Q: The target is a hemerythrin-like domain-containing protein from Sphingopyxis, possibly just one domain of it, and the binder is a nanobody. What is this target, and where does the nanobody sit?
Target sequence: MHIAGETRRLRDEHTALATLSHYLLDLVAAPEPPRPTEIEAVRGLFHDTLVRHLKCEDWALYPRLRDSGDPALADLAQLFVAEIGTLADEYARYDGLWPTGRIAAEWPRFRRETRAILAALRRRMAREERELYPVAE
Starting nanobody: EVQLVESGGGVVQPGGSLRLSCAASGSIFNIKIMAWYRQAPGKQRELVALIVSNGGTSSADSVKGRFTISRVNAKDTVYLQMNSLRPEDTALYYCYMSAEQRGVRYFYWGQGTLVTVSS

Computed backbone of the complex, before any changes:
Amino acid sequence: MHIAGETRRLRDEHTALATLSHYLLDLVAAPEPPRPTEIEAVRGLFHDTLVRHLKCEDWALYPRLRDSGDPALADLAQLFVAEIGTLADEYARYDGLWPTGRIAAEWPRFRRETRAILAALRRRMAREERELYPVAE
Amino acid sequence: EVQLVESGGGVVQPGGSLRLSCAASGSIFNIKIMAWYRQAPGKQRELVALIVSNGGTSSADSVKGRFTISRVNAKDTVYLQMNSLRPEDTALYYCYMSAEQRGVRYFYWGQGTLVTVSS
């Protein structure tokens, strides 16, 4: 069973997302948009990392909690799946709202919405590190 | 036969505090999880908070920041400190413990203690 290895990987993915978030926040701190290719490179890496992270939780972590043989861990998994799923939907809406061609035209709005979604993601990842991963280890 | 006994329930005004406690009637060896559940009238029983043997805790989003689960070191006792109580916290609160002994899982439930939050 690779539960301990899986939570280490999940924490490493949180570190990578934090690094990419910092870089993305730096890009949107400028009053004028940077080159579109620069924004999209960082967004692409962030997106791919986040999707992989969510899949690892959905396919490995939560099923192992549900199948642990302890009904309290199964109930916890169900609770976290329900509560965290809303954030994935919010991110998907944000990502779909901002194709590359729109970003420069609506730079102030893109800046605000990027800061908001990254803050929400950061808060939820901190909750996972404090309240989910230690229970799963 | 070990039984879990809850105490500390009662009637309290909104904004008030209560501390629930739960003790086993005998020794339970190798407790893995201690938890509190609650059931409001007409609703399904729901997990409120749990604590695992390594000290990790988790709680439902609806009670986060207001309720704290804890245990007394080396005892079969678990507590739920409930602060900033709201009418929607009104429920029968159940204690739960699980243990593992020689590869076999054991699950223990209390009978519940009633918490009523009303003006």

A: Hemerythrin-like domains are typically helical bundles that bind metal. The site here combines a short loop, Ser68 to Asp70, with nearby helical surfaces: Pro71 to Glu83 on one side, Arg127 to Val135 on the other. It is chemically mixed. Ala72, Leu73, Leu76, Leu79 and Val135 offer greasy surface, Asp70, Asp75, Glu83 and Glu131 are acidic, and Arg127 and Arg130 are basic. Every structure and every verdict on binding here is computed; nothing has been measured.

Q: How does the starting nanobody cover that surface?

A: Counting residues straight along the chain, its CDR1 residue Ile33 and CDR2 residues Leu50 and Val52 cover greasy patches. Asn54 and Ser58, also in CDR2, hydrogen-bond to the target's backbone. In CDR3, Tyr96, Ser98 and Arg105 all engage the target's Asp70. Framework residues Tyr37, Leu47, Asp61 and Lys64 add contacts at the edges.

Q: Take the first candidate, Ser59Phe. Ser59 is in CDR2 and only grazes the target's Glu131. Is predicted binding lost with this mutation?

A: No, it's expected to hold at about the same level, and the running best stays as it is. Phe59 makes only slight contact with the target's Leu79, while the binder's Phe107 picks up Gly69. A large aromatic ring that finds so little surface probably has little to add.

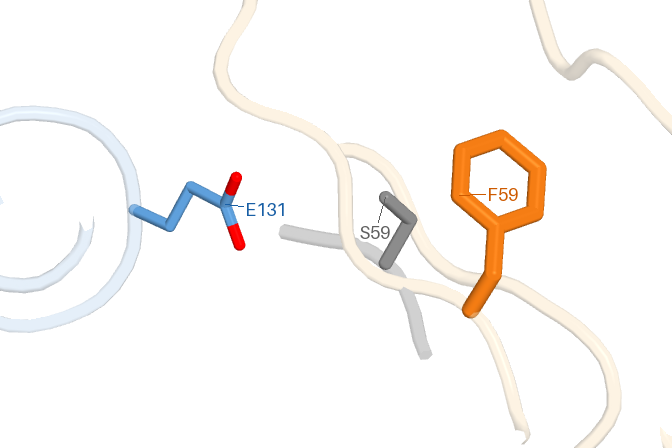
Close-up of Ser59Phe, with the old side chain in gray, the new one in orange and the target's Glu131 in blue. Throughout, dashed lines are the polar contacts of just the one model drawn; the discussion ignores those that don't recur across predictions.

Q: Next is Gly56Lys, also in CDR2. Gly56 has no side chain and lies lightly against the target's Pro134 and Val135. True or false: with this mutation, the binder is predicted to bind less well than the running best?

A: False; the two are predicted to bind about equally, so Gly56 stays. Lys56 rests against Pro134, but the binder's Asn54 loses its hydrogen bond to that residue's backbone. The gain and the loss may roughly cancel.

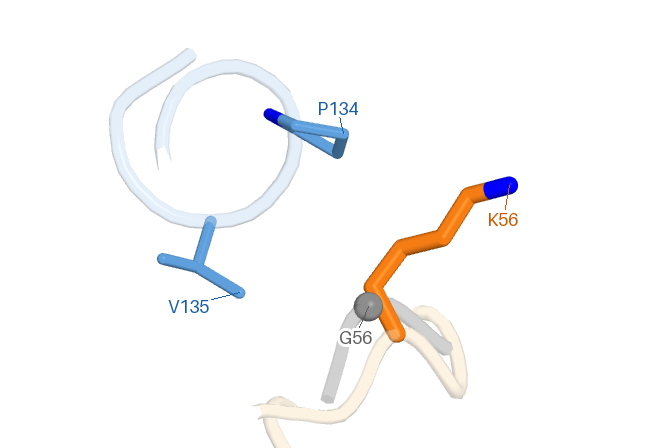
Close-up of Gly56Lys beside the target's Pro134 and Val135.

Q: Now a pair, Leu50Phe with Phe107Met. Leu50 sits in CDR2 against the target's Ala72, Leu76 and Val135; Phe107, in CDR3, covers Asp70 and Pro71. Is this bad news for predicted binding?

A: Yes, very: binding is predicted to be far worse, and the pair is dropped. The model finds no arrangement it can trust, so there are no new contacts to read. Phenylalanine is bulkier than leucine and may not fit that greasy patch, but the pair can't show which mutation does the harm.

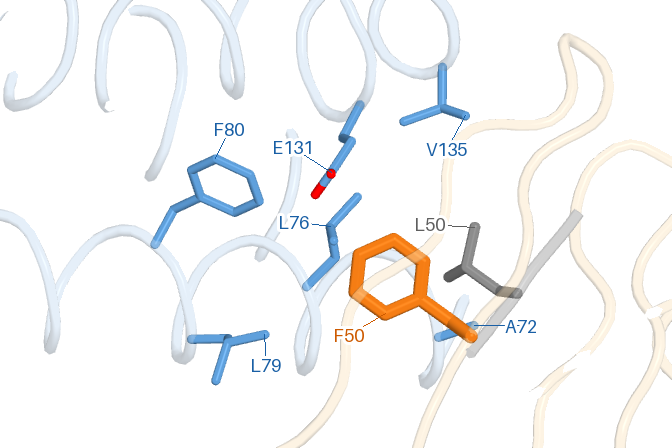
Close-up of Leu50Phe, with the target's Ala72, Leu76, Leu79, Phe80, Glu131 and Val135.

Q: The next candidate joins Thr57Leu to Ser58Val, neighbors in CDR2. Thr57 skims the target's Arg130, Glu131 and Val135. Ser58 lies against Leu76 and Glu131 and hydrogen-bonds to the backbone of Glu131. How do these mutations change predicted binding?

A: They erode it, and the running best is unchanged. Val58 keeps its contact with Leu76 and Glu131 without the hydrogen bond, and Leu57 just grazes Glu131. The whole binder shifts: Asn54 gains contacts with Arg130 and Pro134, but Leu47 and Leu50 come away from Leu76, and Leu50 also leaves Ala72. Losing that greasy contact is a plausible reason for the decline.

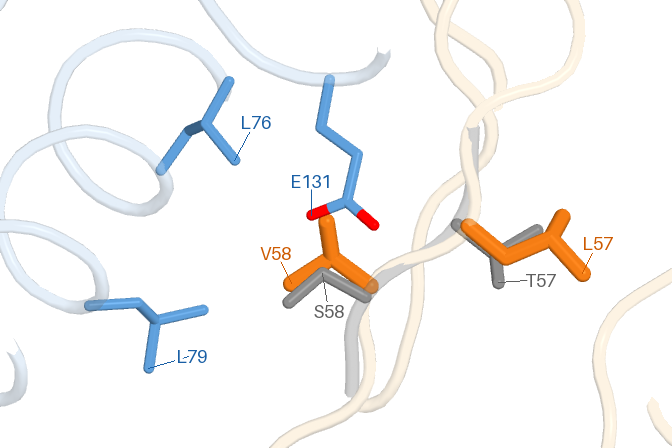
Close-up of Thr57Leu and Ser58Val, the old binder laid onto the new pose, with the target's Leu76, Leu79 and Glu131.

Q: Back to position 59, this time with Ser59Arg. The old serine still only brushes the target's Glu131. Is this variant predicted to be worse at binding than the running best?

A: No, it's predicted to be better, so Ser59Arg is carried forward. The backbone of Arg59 now hydrogen-bonds to the target's Arg127 and Glu131. In exchange, the binder's Lys64 gives up its salt bridge with Glu131 and ends up near Arg130, a like charge. A positive side chain probably suits the acidic Glu131 nearby, which the neutral phenylalanine tried earlier could not exploit.

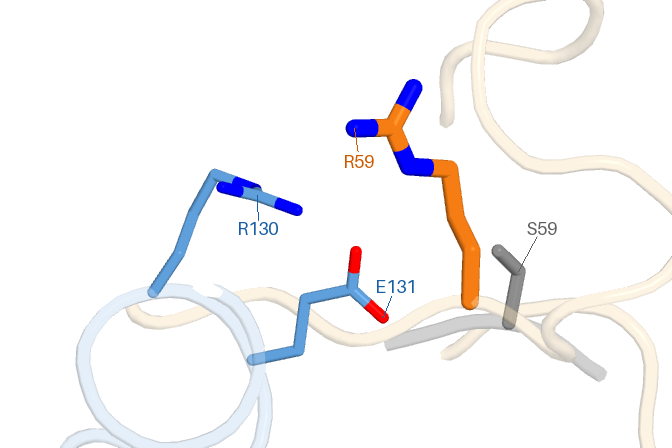
Close-up of Ser59Arg near the target's Arg130 and Glu131.

Q: With Arg59 in place, consider Ile33Phe plus Gly56Glu. Ile33, in CDR1, covers the target's Asp70, Ala72 and Leu73; Gly56 touches Pro134 and Val135 lightly. Is predicted binding lost?

A: Yes, it falls sharply, and neither mutation is kept. The modelled complex is too uncertain to show what Phe33 or Glu56 would touch. The extra bulk at position 33 could be a problem, but nothing here separates it from the new negative charge at 56.

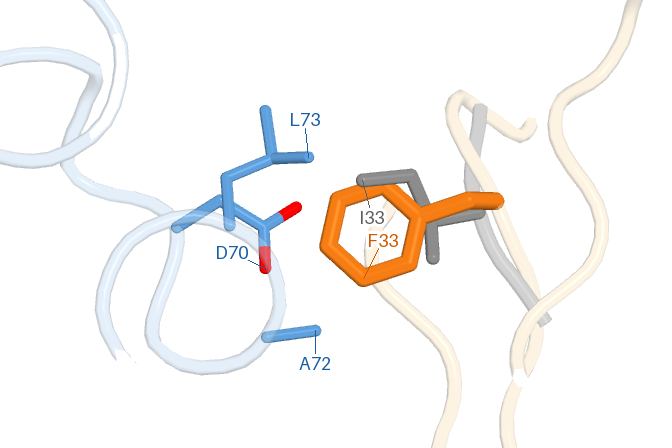
Close-up of Ile33Phe, laid onto the earlier design's pose, with the target's Asp70, Ala72 and Leu73.

Q: Position 33 again, now Ile33Thr together with Phe107Ile. Ile33 has the same three neighbors, and Phe107 now lies against the target's Pro71. True or false: this binder is predicted to bind less well than the running best?

A: False; it's predicted to bind better, and both mutations are carried forward. Thr33 swaps greasy contact for a hydrogen bond to Asp70. Ile107 still covers Pro71, and the binder's Arg105 adds a hydrogen bond to the backbone of Gly69. A small polar side chain plausibly suits the charged Asp70, though the gain belongs to the pair.

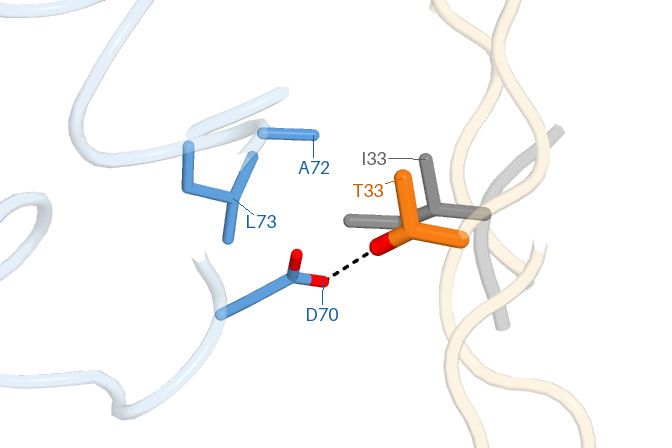
Close-up of Ile33Thr with the target's Asp70, Ala72 and Leu73.

Q: What about Thr33Val with Leu50Asn? Thr33 now hydrogen-bonds to the target's Asp70, and Leu50 covers Ala72, Leu76 and Val135. Is this bad news for predicted binding?

A: Yes, binding is predicted to suffer badly, so Thr33 and Leu50 both stay. No dependable placement of the binder emerges. Valine cannot make threonine's side-chain hydrogen bond, and asparagine is a polar choice for a greasy patch. Either could contribute, and their shares can't be told apart.

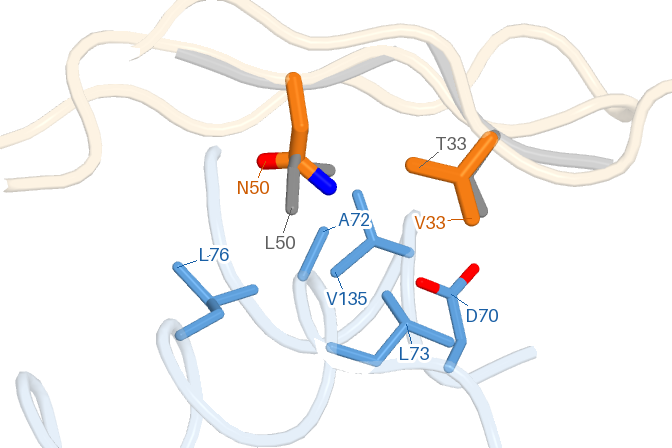
Close-up of Thr33Val and Leu50Asn, laid onto the earlier design's pose, with the target's Asp70, Ala72, Leu73, Leu76 and Val135.

Q: The next pair is Ser58Thr and Arg105Ile. Ser58 has its usual contacts with the target's Leu76 and Glu131, including the backbone hydrogen bond. Arg105, in CDR3, forms a salt bridge with Asp70 and hydrogen-bonds to the backbone of Ser68 and Gly69. How do these mutations change predicted binding?

A: They cut it heavily, and the running best stands. The model can't place this variant reliably. Isoleucine has no charge to pair with Asp70, so losing Arg105 is a reasonable suspect, but Ser58Thr changes at the same time.

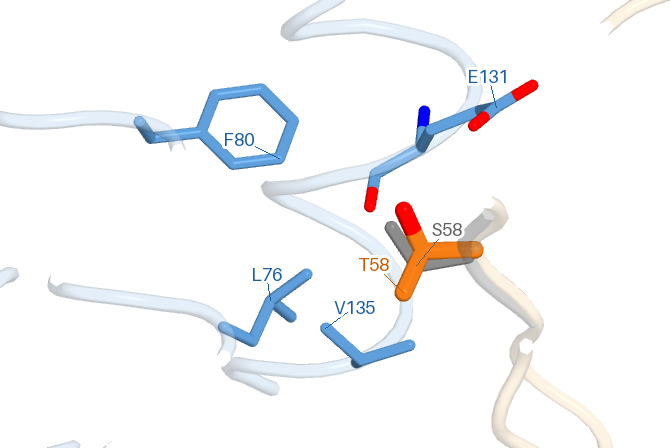
Close-up of Ser58Thr, laid onto the earlier design's pose, with the target's Leu76, Phe80, Glu131 and Val135.

Q: Ser58Ala comes alone. It removes the hydroxyl from a residue that touches the target's Leu76 and Glu131 and hydrogen-bonds to the backbone of Glu131. Is this variant predicted to be worse at binding than the running best?

A: No, they're predicted to be comparable, and Ser58 stays for now. Ala58 still lies against Leu76 and Glu131, but the hydrogen bond is gone. That bond therefore seems to add little on its own.

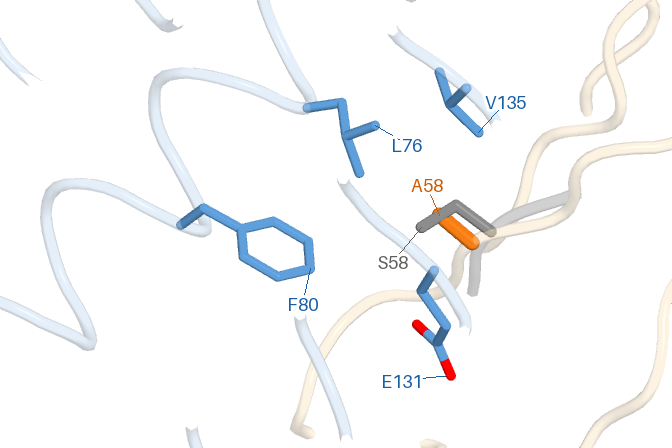
Close-up of Ser58Ala with the target's Leu76, Phe80, Glu131 and Val135.

Q: Leu50Phe returns, now with Thr57Val. Leu50 covers the target's Ala72, Leu76 and Val135, and Thr57 sits loosely by Arg130, Glu131 and Val135. Is predicted binding lost?

A: Yes, it drops by a wide margin, and the pair is set aside. Again the model gives no interface worth reading. Leu50Phe has now appeared in two sharply worse candidates, which strengthens the suspicion that phenylalanine is too large there, but it has never been tried alone.

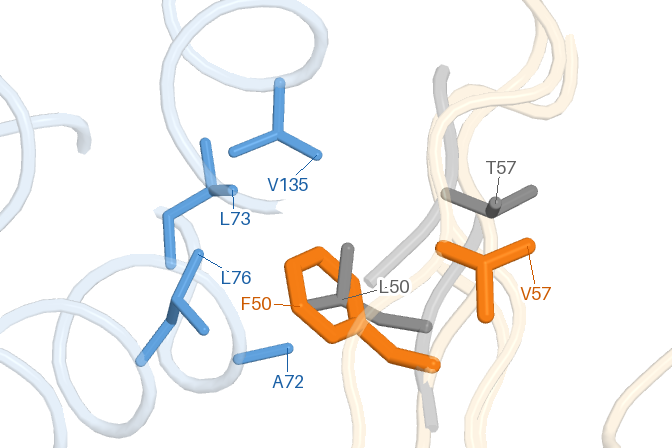
Close-up of Leu50Phe and Thr57Val with the target's Ala72, Leu73, Leu76 and Val135.

Q: Now Thr57His with Ser58Asn. Thr57 makes only light contact with the target's Arg130, Glu131 and Val135, while Ser58 touches Leu76 and Glu131 and hydrogen-bonds to the latter's backbone. True or false: the binder is predicted to bind less well than the running best?

A: True, it's predicted to bind less well, and neither mutation is kept. His57 and Asn58 reproduce the old contacts, hydrogen bond included. What disappears is next door: the backbone of Arg59 no longer hydrogen-bonds to Arg127 and Glu131. Two larger side chains may disturb that stretch of the loop.

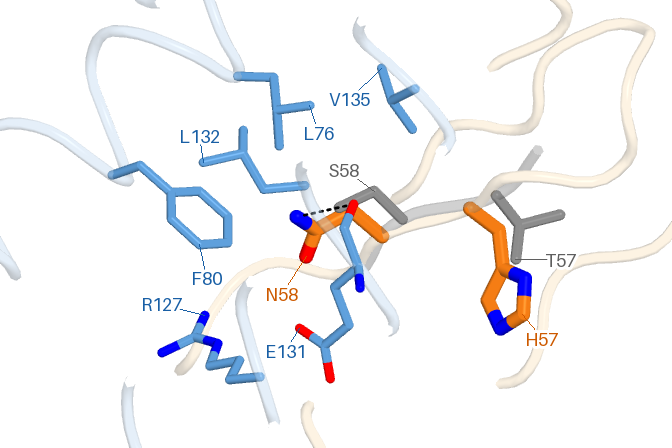
Close-up of Thr57His and Ser58Asn with the target's Leu76, Phe80, Arg127, Glu131, Leu132 and Val135.

Q: Next, Asn54Lys with Ser58Thr. Asn54 hydrogen-bonds to the backbone of the target's Pro134, and Ser58 has the contacts just described. Is this bad news for predicted binding?

A: Yes, binding is predicted to decline, and the running best holds. Thr58 keeps the old contacts and adds Val135 and a second hydrogen bond to Glu131. Lys54, however, loses the bond to Pro134 and comes only loosely near Glu137. That loss may matter, but Gly56Lys lost the same bond without a predicted penalty, so the contacts don't settle it.

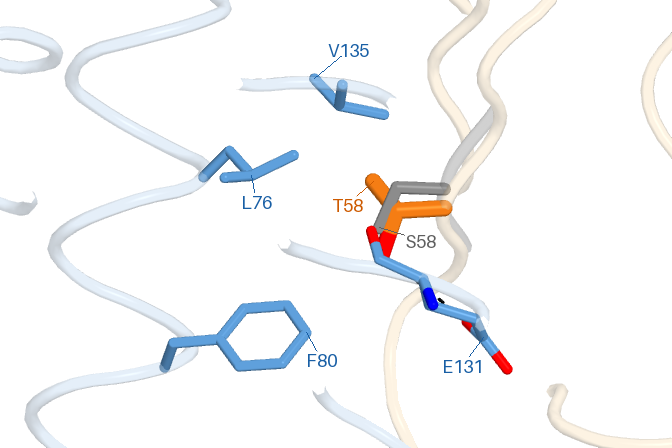
Close-up of Ser58Thr with the target's Leu76, Phe80, Glu131 and Val135.

Q: A single mutation in CDR3 follows, Tyr96His. Tyr96 hydrogen-bonds to the target's Asp70 and to the backbone of Ala72, and lies against Ala72. How does this change predicted binding?

A: It weakens it, so Tyr96 stays. His96 rests on Pro71 and makes neither hydrogen bond, although the binder's Thr33 moves into contact with Asp70. Losing both of tyrosine's bonds is the likeliest reason.

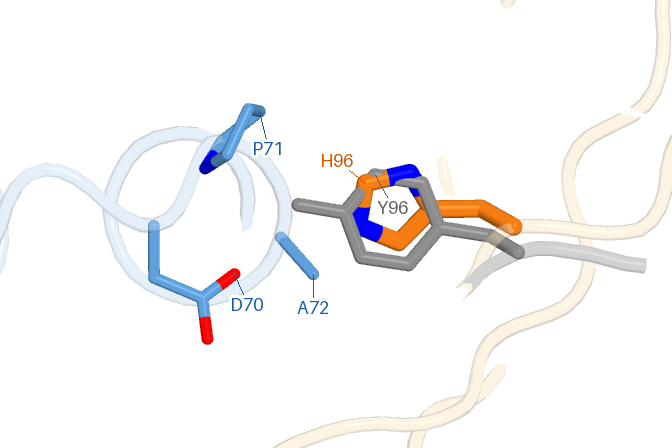
Close-up of Tyr96His with the target's Asp70, Pro71 and Ala72.

Q: Then Gly56Ala with Ser58Ala. Gly56 lies lightly by the target's Pro134 and Val135; Ser58 touches Leu76 and Glu131, with its hydrogen bond to the backbone. Is this variant predicted to be worse at binding than the running best?

A: No, it's predicted to be better, and both mutations are carried forward. Ala56 now makes firm contact with Pro134 and Val135, and Ala58 keeps Leu76 and Glu131. Since Ser58Ala alone changes little, the gain seems to come from Gly56Ala or from the two together. A small greasy side chain suits that greasy spot.

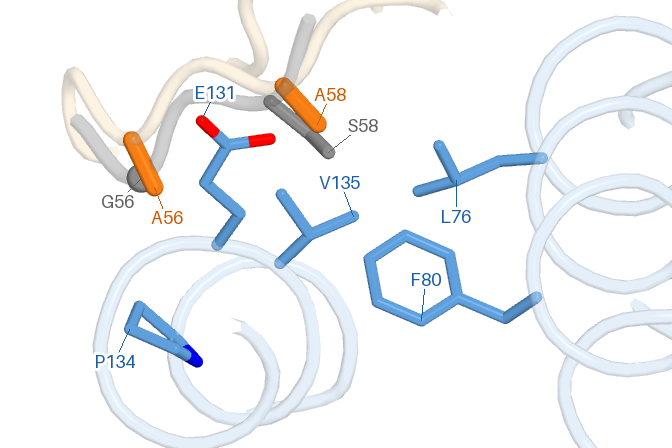
Close-up of Gly56Ala and Ser58Ala with the target's Leu76, Phe80, Glu131, Pro134 and Val135.

Q: And Ala35Leu with Tyr96Phe? Ala35, in CDR1, just reaches the target's Ala72, and Tyr96 holds Asp70 and the backbone of Ala72 through hydrogen bonds. Is predicted binding lost?

A: Yes, most of it, and both mutations are rejected. No believable interface is modelled. Phenylalanine lacks the hydroxyl of tyrosine, and leucine adds bulk at position 35; either or both could be responsible.

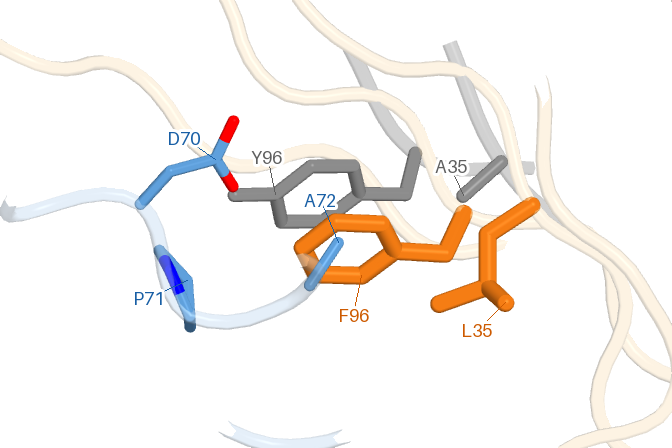
Close-up of Ala35Leu and Tyr96Phe with the target's Asp70, Pro71 and Ala72.

Q: Which design comes out on top overall?

A: The one with Ile33Thr, Gly56Ala, Ser58Ala, Ser59Arg and Phe107Ile. It is predicted to bind far better than the start, with moderate confidence in its modelled interface, where Arg59 also forms a salt bridge with the target's Glu131.
Final nanobody: EVQLVESGGGVVQPGGSLRLSCAASGSIFNIKTMAWYRQAPGKQRELVALIVSNGATARADSVKGRFTISRVNAKDTVYLQMNSLRPEDTALYYCYMSAEQRGVRYIYWGQGTLVTVSS

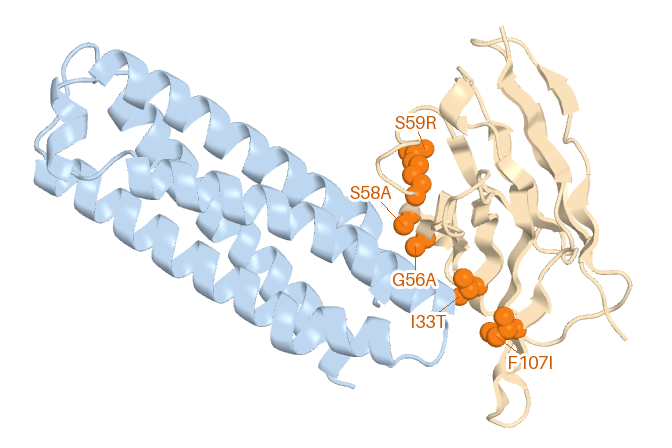
The whole final complex, with the target in pale blue, the binder in pale orange and the side chains that differ from the start as orange spheres.

Q: So what does this target want from a binder?

A: At the Asp70 end, the predictions favor polar and positive partners: threonine at 33, tyrosine at 96 and arginine at 105. Histidine at 96 is predicted to weaken binding by itself. The cases against phenylalanine at 96 and isoleucine at 105 rest on pairs.

Q: And in the middle and at the far end?

A: Over Ala72, Leu76 and Val135, they favor leucine at 50; phenylalanine and asparagine there appear only in sharply worse pairs. Near Pro134 and Val135, alanine at 56 looks best, with lysine merely neutral. Position 58 accepts serine or alanine, while its larger replacements appear only in losing pairs. Position 59 favors arginine beside Glu131, and asparagine at 54 is worth keeping, though the evidence is mixed. Tyr37, Leu47, Val52, Asp61, Lys64 and Ser98 also touch the target but were never varied, so their importance remains open. Above all, the predictions advise against bulk or lost polarity where a snug contact or a bond to Asp70 already exists.